# Side-chain changes in a minibinder against a Chloroflexota protein

The target was a nucleotidyltransferase domain-containing protein from Chloroflexota.

Target sequence: MDSQTQPAVLAESEVALAAARERKQMLEQELDRFVKILVEQENPELILIFGSLVTGEIHEWSDIDLVVVQETELPFMKRLHHLRGLLQPQVGVDLLCYTPDEFDQMARERIFFKHEILGKGVVVYERGNPTMAGLRAGRLAHSRTRTH

Starting binder sequence: KEKKKKKKKKRFKEMAKEMKEYLRDRIKRFPGLNEEEKEELEKIIEKLIEELEKFIEKNYGSKNAFPKAQERFLIIMRKIRPEAHKRLKRRRLQ

Predicted starting complex, target first:
């Protein structure tokens, strides 16, 4: 089984890499669709992503991790149901929605939020920012938001 | 005074119930998992949700209760995918 196992393992690795590349393209297309819908229908102040799309560790099961910052009178969990209904995701999505005040408070006070969202996240849309045309390449975790 | 506190407690308990339902639905809809794998995931997540509910019961009156609960929910929600992927990888190797 020894020499036959090595060729099969290599072929499986190449299949996994191809699947990851296809998944990345699918996730990027869905993200573009989400951002367009959110900007058009929700008037968000900020949209950011984190997780595998940012780290580059894409697997065939990878999902979108999305944070939307917008004014809303909805309770926290009702926001998530509302946005999922609006976006009707065709891939897995971990979706969070904060008001600007909540986002600012989480950013100041919660270590996990600072580290995982701000430290590793990328801003893909910011209202009123003239540099937002290239924002998908921009980073909220860039030098301005990174401590240290 | 006591009525305001009971209303706030009730609202926090309802939020915890909604968080639990959301997380369960996230597992039920997770692509590729079979029913046994979903049940295993729900057991792990349920334990974490119970800890969140205890936190809320103890802390619903505090100024920072909402941010803390939201952060705990975020942490729990982010555990679903790694646990699901672990099970998908295990089954693929079989």
């Amino acid at each position: 089984m020894d020499s036959q196992t090595q060729p099969a393992v290599l072929a499986e690795s190449e299949v996994a890499l191809a699947a990851a590349r296809e998944r990345k393209q699918m996730l990027e297309q869905e993200l573009d669709r989400f951002v367009k819908i959110l900007v058009e229908q929700e008037n968000p102040e900020l949209i950011l992503i984190f997780g595998s799309l940012v780290t580059g560790e894409i697997h065939e099961w990878s999902d979108i991790d999305l944070v939307v910052v917008q004014e809303t009178e909805l309770p926290f969990m009702k926001r998530l149901h509302h946005l999922r209904g609006l976006l009707q995701p065709q891939v897995g999505v971990d979706l969070l929605c904060y008001t600007p005040d909540e986002f600012d408070q989480m950013a100041r006070e919660r270590i996990f939020f600072k580290h995982e969202i701000l430290g590793k996240g990328v801003v893909v849309y910011e209202r009123g920012n003239p540099t937002m045309a290239g924002l998908r390449a921009g980073r909220l975790a860039h030098s301005r938001t990174r401590t240290h | 005074k006591e009525k305001k506190k009971k209303k706030k407690k009730k609202r926090f308990k309802e939020m915890a119930k909604e968080m639990k339902e959301y997380l369960r639905d996230r597992i039920k809809r997770f692509p590729g998992l079979n029913e046994e794998e979903k049940e295993e995931l729900e057991k792990i997540i349920e334990k974490l949700i119970e800890e969140l509910e205890k936190f809320i019961e103890k802390n619903y009156g505090s100024k920072n209760a909402f941010p803390k609960a939201q952060e705990r929910f975020l942490i729990i929600m982010r555990k679903i995918r790694p646990e699901a992927h672990k099970r998908l990888k295990r089954r693929r190797l079989q």

All structures were computed, and every outcome came from a prediction of interface quality rather than a measurement.

## Design 1

R26->V + Q70->L + E71->D ranked level with the start, which remained the running best. In helix 1, valine gave up salt bridges to target D63 and D94. In helix 3, leucine kept target F76 but lost Y98 and M106, while the shorter aspartate still paired with target R110 but no longer hydrogen-bonded to the F112 and F113 backbone. The contacts did not explain why these losses were tolerated.

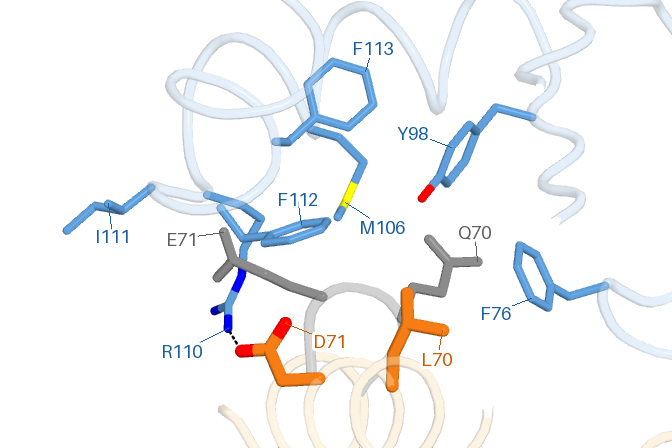
E71->D and Q70->L near target F76, Y98, M106, R110 and F112, with old side chains gray, new ones orange and target residues blue. Dashes in these pictures mark polar contacts in a single prediction; the text goes by what most predictions agree on, which may be fewer bonds.

## Design 2

E18->G + L74->N + I75->M ranked lower than the running best. Glycine removed a salt bridge to target K78. Asparagine hydrogen-bonded to target Y98 but left F112 and I117, and methionine found no steady partner. Poorer coverage of this hydrophobic patch plausibly contributed, although no change was isolated.

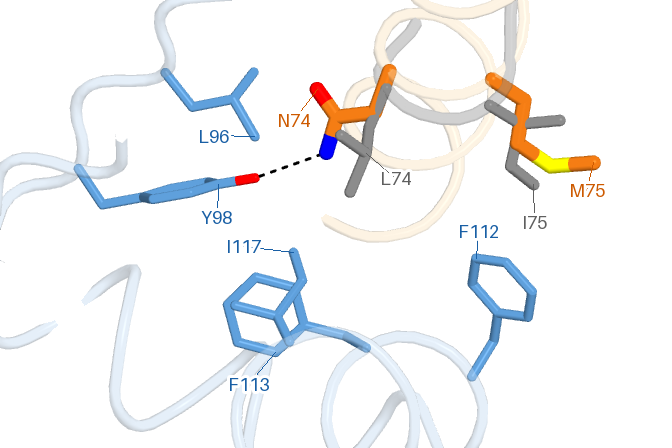
L74->N and I75->M beside target L96, Y98, F112, F113 and I117.

## Design 3

E18->S + R26->Q + R78->E was far inferior by the score. The replaced residues lost their salt bridges to target K78, D63, D94 and D65. Binder E78 also left target F50 and placed a negative charge near D65 and D94, so repulsion may have compounded the lost attraction.

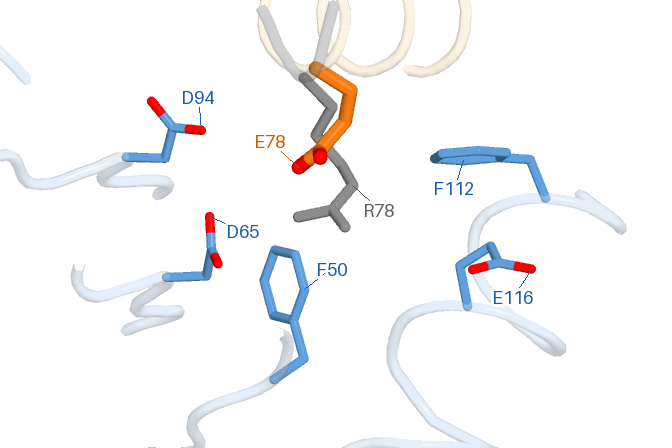
R78->E among target F50, D65, D94, F112 and E116.

## Design 4

Alone, Q70->L ranked far lower. Leucine stayed against target F76 but exchanged Y98 and M106 for L96, and binder F73 lost its own contact with target F76. Since design 1 had carried the same leucine without a net penalty, its effect apparently depended on the accompanying changes.

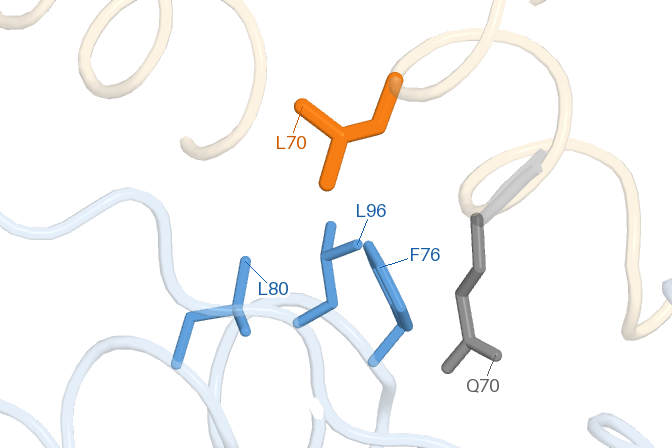
Q70->L near target F76, L80 and L96, with the old binder laid onto the new pose.

## Design 5

N64->K + F73->K + K89->E proved inferior by the score. Binder F73 had rested against target F76, M77, L80 and L96, whereas lysine retained only F76. Loop residue 64 lost its marginal contacts, and residue 89 left target W61. A charge probably suited the nonpolar surface less well than an aromatic ring, though the other changes may have contributed.

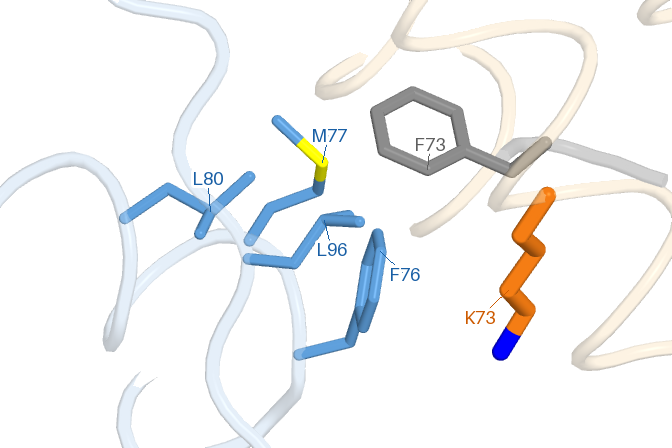
F73->K facing target F76, M77, L80 and L96.

## Design 6

With M19->E, the binder ranked lower. This helix 1 methionine had touched target F76 and M77, and glutamate kept only the latter. Binder F73 also lost target L96. The result suggested that a carboxylate, which is costly to remove from water, was a poor match for this hydrophobic surface.

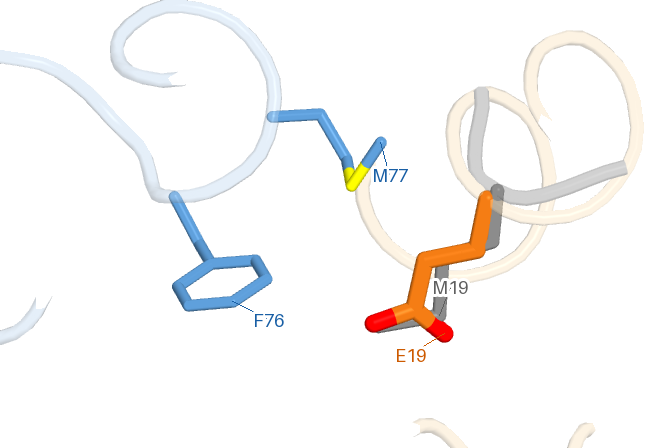
M19->E next to target F76 and M77.

## Design 7

R29->E ranked higher and became the running best. The helix 1 arginine had lacked a steady partner, whereas glutamate formed a salt bridge with target R84. The close approach of binder R26 to that same positive residue also disappeared. Better charge complementarity was the likely source of the gain.

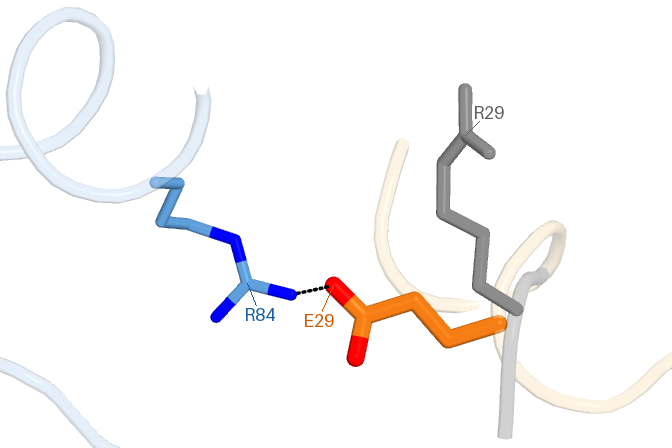
R29->E alongside target R84.

## Design 8

Added to the binder carrying E29, R26->V was far inferior by the score. Valine touched target R84 but could not replace the arginine's salt bridge to D94, and binder E71 lost its hydrogen bond to the target F112 backbone. The bridge may have mattered in this background, although design 1 had managed without it.

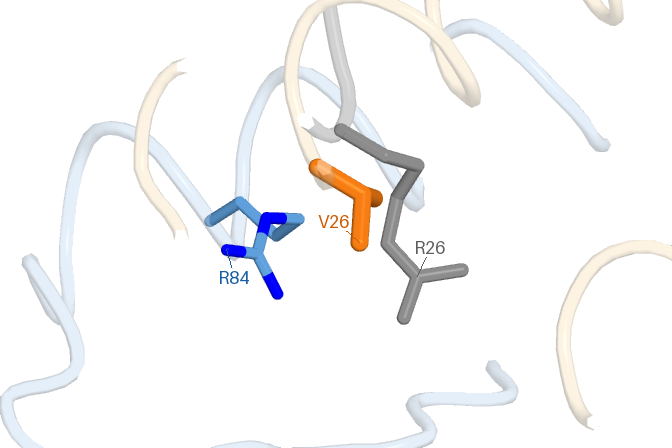
R26->V near target R84, with the old binder laid onto the new pose.

## Design 9

G32->R + P67->I + L74->M was superior by the score, and all three changes were carried forward. Arginine brought a binder loop into contact with target W61. Where proline had only grazed the target, isoleucine settled against E102, Q105, M106 and R110. Methionine preserved leucine's contacts with target L96, F112 and I117. The broader interface plausibly helped, but no single change could be credited.

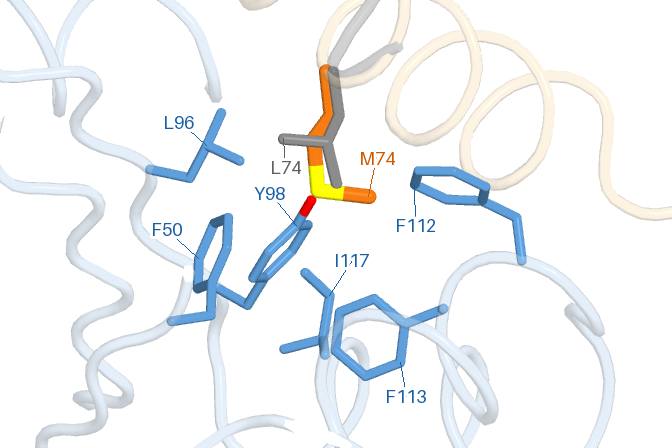
L74->M amid target F50, L96, Y98, F112, F113 and I117.

## Design 10

D25->E left the ranking essentially unchanged and was not retained. Neither acid at this helix 1 position made steady contact with the target, consistent with an extra methylene group having little effect.

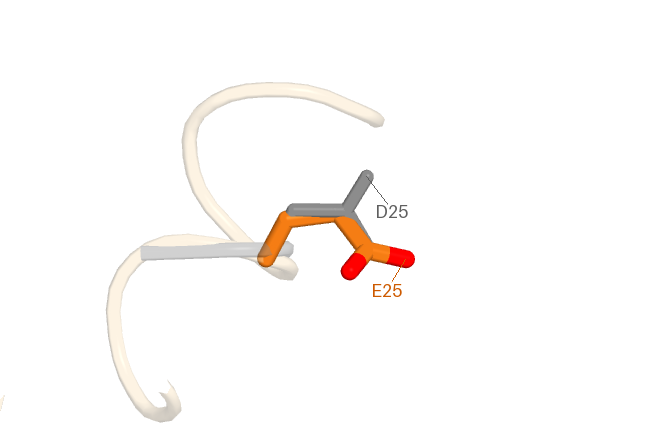
D25->E, with no target residue close enough to be drawn.

## Design 11

D25->E + F66->Y + Q70->L + E71->D ranked higher, giving a new running best. Unlike the phenylalanine before it, tyrosine reached target E102 and hydrogen-bonded to it. Leucine added target Y98 and E102 to the existing F76 contact. Aspartate kept the salt bridge to target R110 but released F112 and F113, while binder E25 merely brushed target H81. Elsewhere, binder Y22 gained a hydrogen bond to target R84, and binder R26 lost its bridge to target D94.

The new contacts around target E102 may have outweighed the losses. A leucine that had been costly alone was thus retained within a combination.

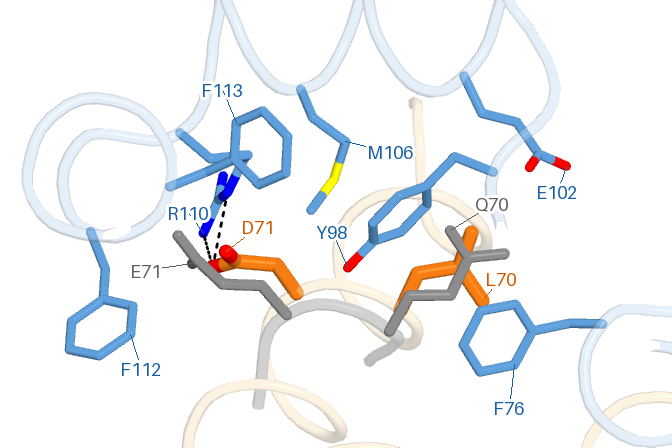
E71->D and Q70->L with target F76, Y98, E102, M106, R110, F112 and F113.

## Design 12

M77->Q was comparable by the score, so the running best stood. The more polar glutamine in helix 3 stayed against target D94 but lost L96. Binder R78 meanwhile switched its salt bridge from target D65 to E116 and gained contact with F112, which may have compensated.

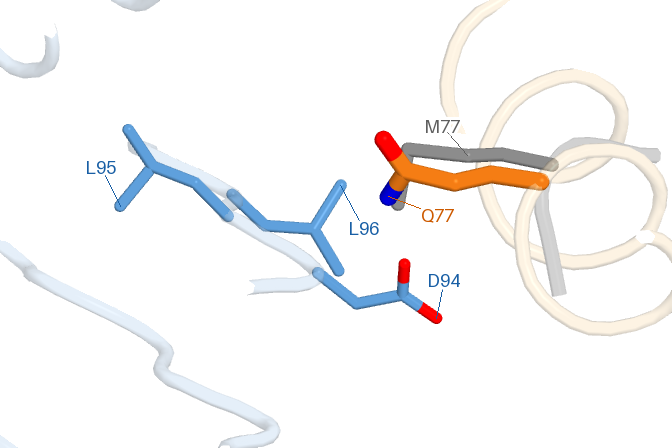
Binder M77->Q beside target D94, L95 and L96.

## Design 13

K89->R ranked alongside the running best and was not adopted. Lysine had no steady contact in this background, while arginine lay against target W61. Guanidinium groups often interact favorably with aromatic rings, but this contact brought no evident benefit.

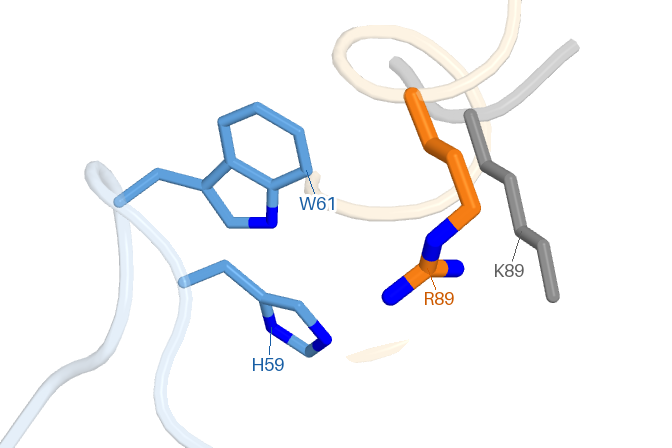
K89->R near target H59 and W61.

## Design 14

Y22->W + R26->V + D71->E ranked far lower. Binder Y22 had fitted against target M77, L80 and R84, binder R26 had sat near target R84, and binder D71 had paired with target R110. The variant could not be placed reliably, so its contacts offered no explanation. Crowding by the larger tryptophan was only a possibility.

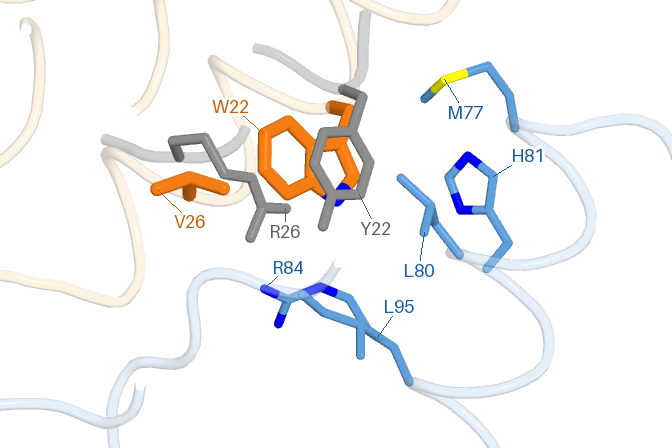
Y22->W and R26->V near target M77, L80, H81, R84 and L95, with the variant laid onto the earlier design's pose.

## Design 15

K68->M was neither superior nor inferior by the score and was set aside. Both side chains only skimmed target R110, suggesting that the charge at this peripheral helix 3 position mattered little.

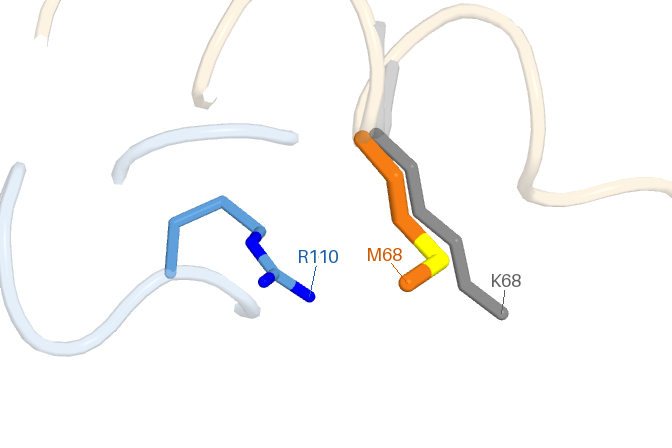
K68->M next to target R110.

## Design 16

E18->N + R32->V + L70->F was far inferior by the score. Asparagine lost the salt bridge to target K78, and valine lost the salt bridge and backbone hydrogen bond that binder R32 had by then formed with target E60. Phenylalanine kept leucine's partners, but binder Y66 parted from target E102, perhaps displaced by the ring. Any of these polar losses could have contributed.

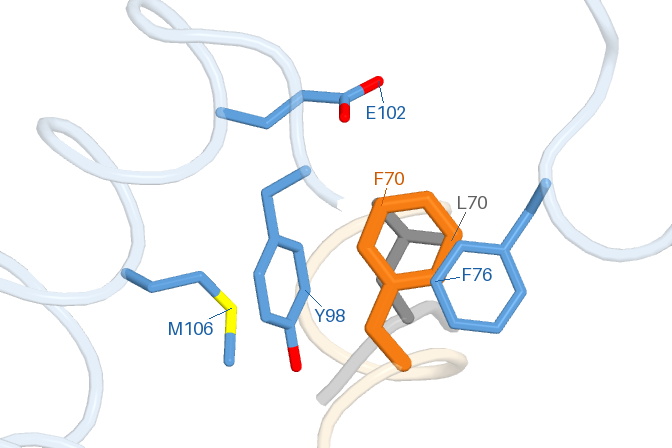
L70->F facing target F76, Y98, E102 and M106.

## Design 17

R78->K ranked about the same, and arginine was kept. Lysine preserved the positive charge and the contact with target F50, but not the salt bridge to D65. Together with design 3, this hinted that charge mattered more here than that particular pairing.

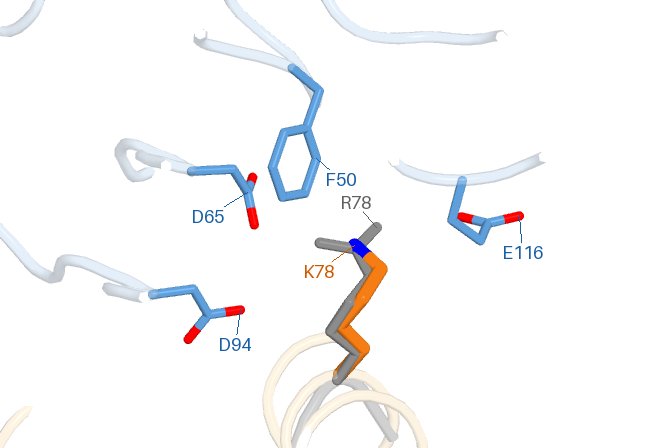
R78->K among target F50, D65, D94 and E116.

## Design 18

I67->V ranked lower than the running best. Smaller by one carbon, valine still met target Q105 and M106 but no longer reached E102 or R110. This isolated change suggested that isoleucine's extra reach was useful.

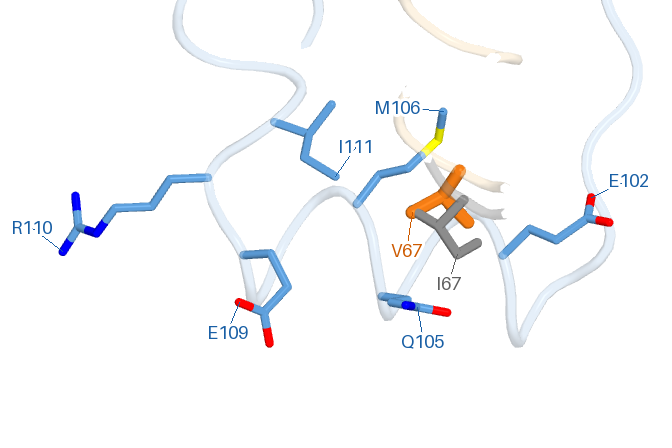
I67->V beside target E102, Q105, M106, E109, R110 and I111.

## The overall best and the target's preferences

Design 11 was the overall best, ranking far higher than the start with a confidently predicted interface. It carried D25->E + R29->E + G32->R + F66->Y + P67->I + Q70->L + E71->D + L74->M.

Final binder sequence: KEKKKKKKKKRFKEMAKEMKEYLRERIKEFPRLNEEEKEELEKIIEKLIEELEKFIEKNYGSKNAYIKALDRFMIIMRKIRPEAHKRLKRRRLQ

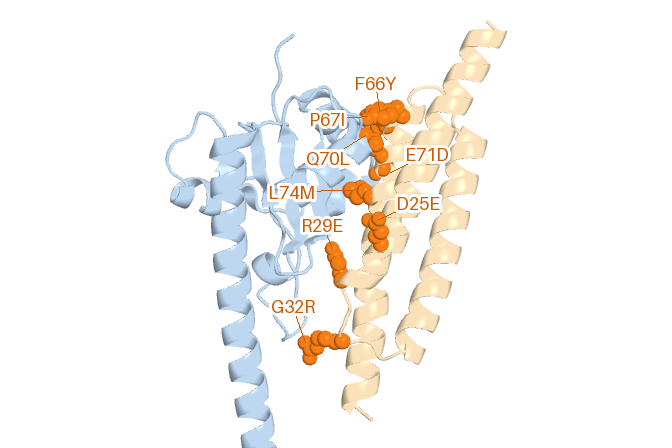
The final complex, with the target pale blue, the binder pale orange and side chains that differ from the start as orange spheres.

The predictions favored a hydrophobic center. Binder M19, Y22 and F73 covered the target surface around F76, M77 and L80, while binder M74 and I75 covered that around F112. At binder position 67, isoleucine was preferred to valine. Binder Y66 and L70, beside target E102, were favored as part of a combination, and L70 was costly when introduced alone.

Around this center, the predictions favored complementary charges. The clearest evidence was for an acid at binder position 29, facing target R84. The modelled interface also paired acids at binder 18 and 71 with target K78 and R110, and basic residues at binder 32, 78, 81 and 92 with the target's acidic E60, D63, D65 and D94, although positions 81 and 92 were never varied.

The predictions argued against an acid at binder position 19 and against introducing valine alone at 26. With less certainty, because the changes came in groups, they also disfavored polar side chains at binder 73 and 74, an acid at 78, bulkier residues at 22 and 70, and removal of the charges at 18 and 32.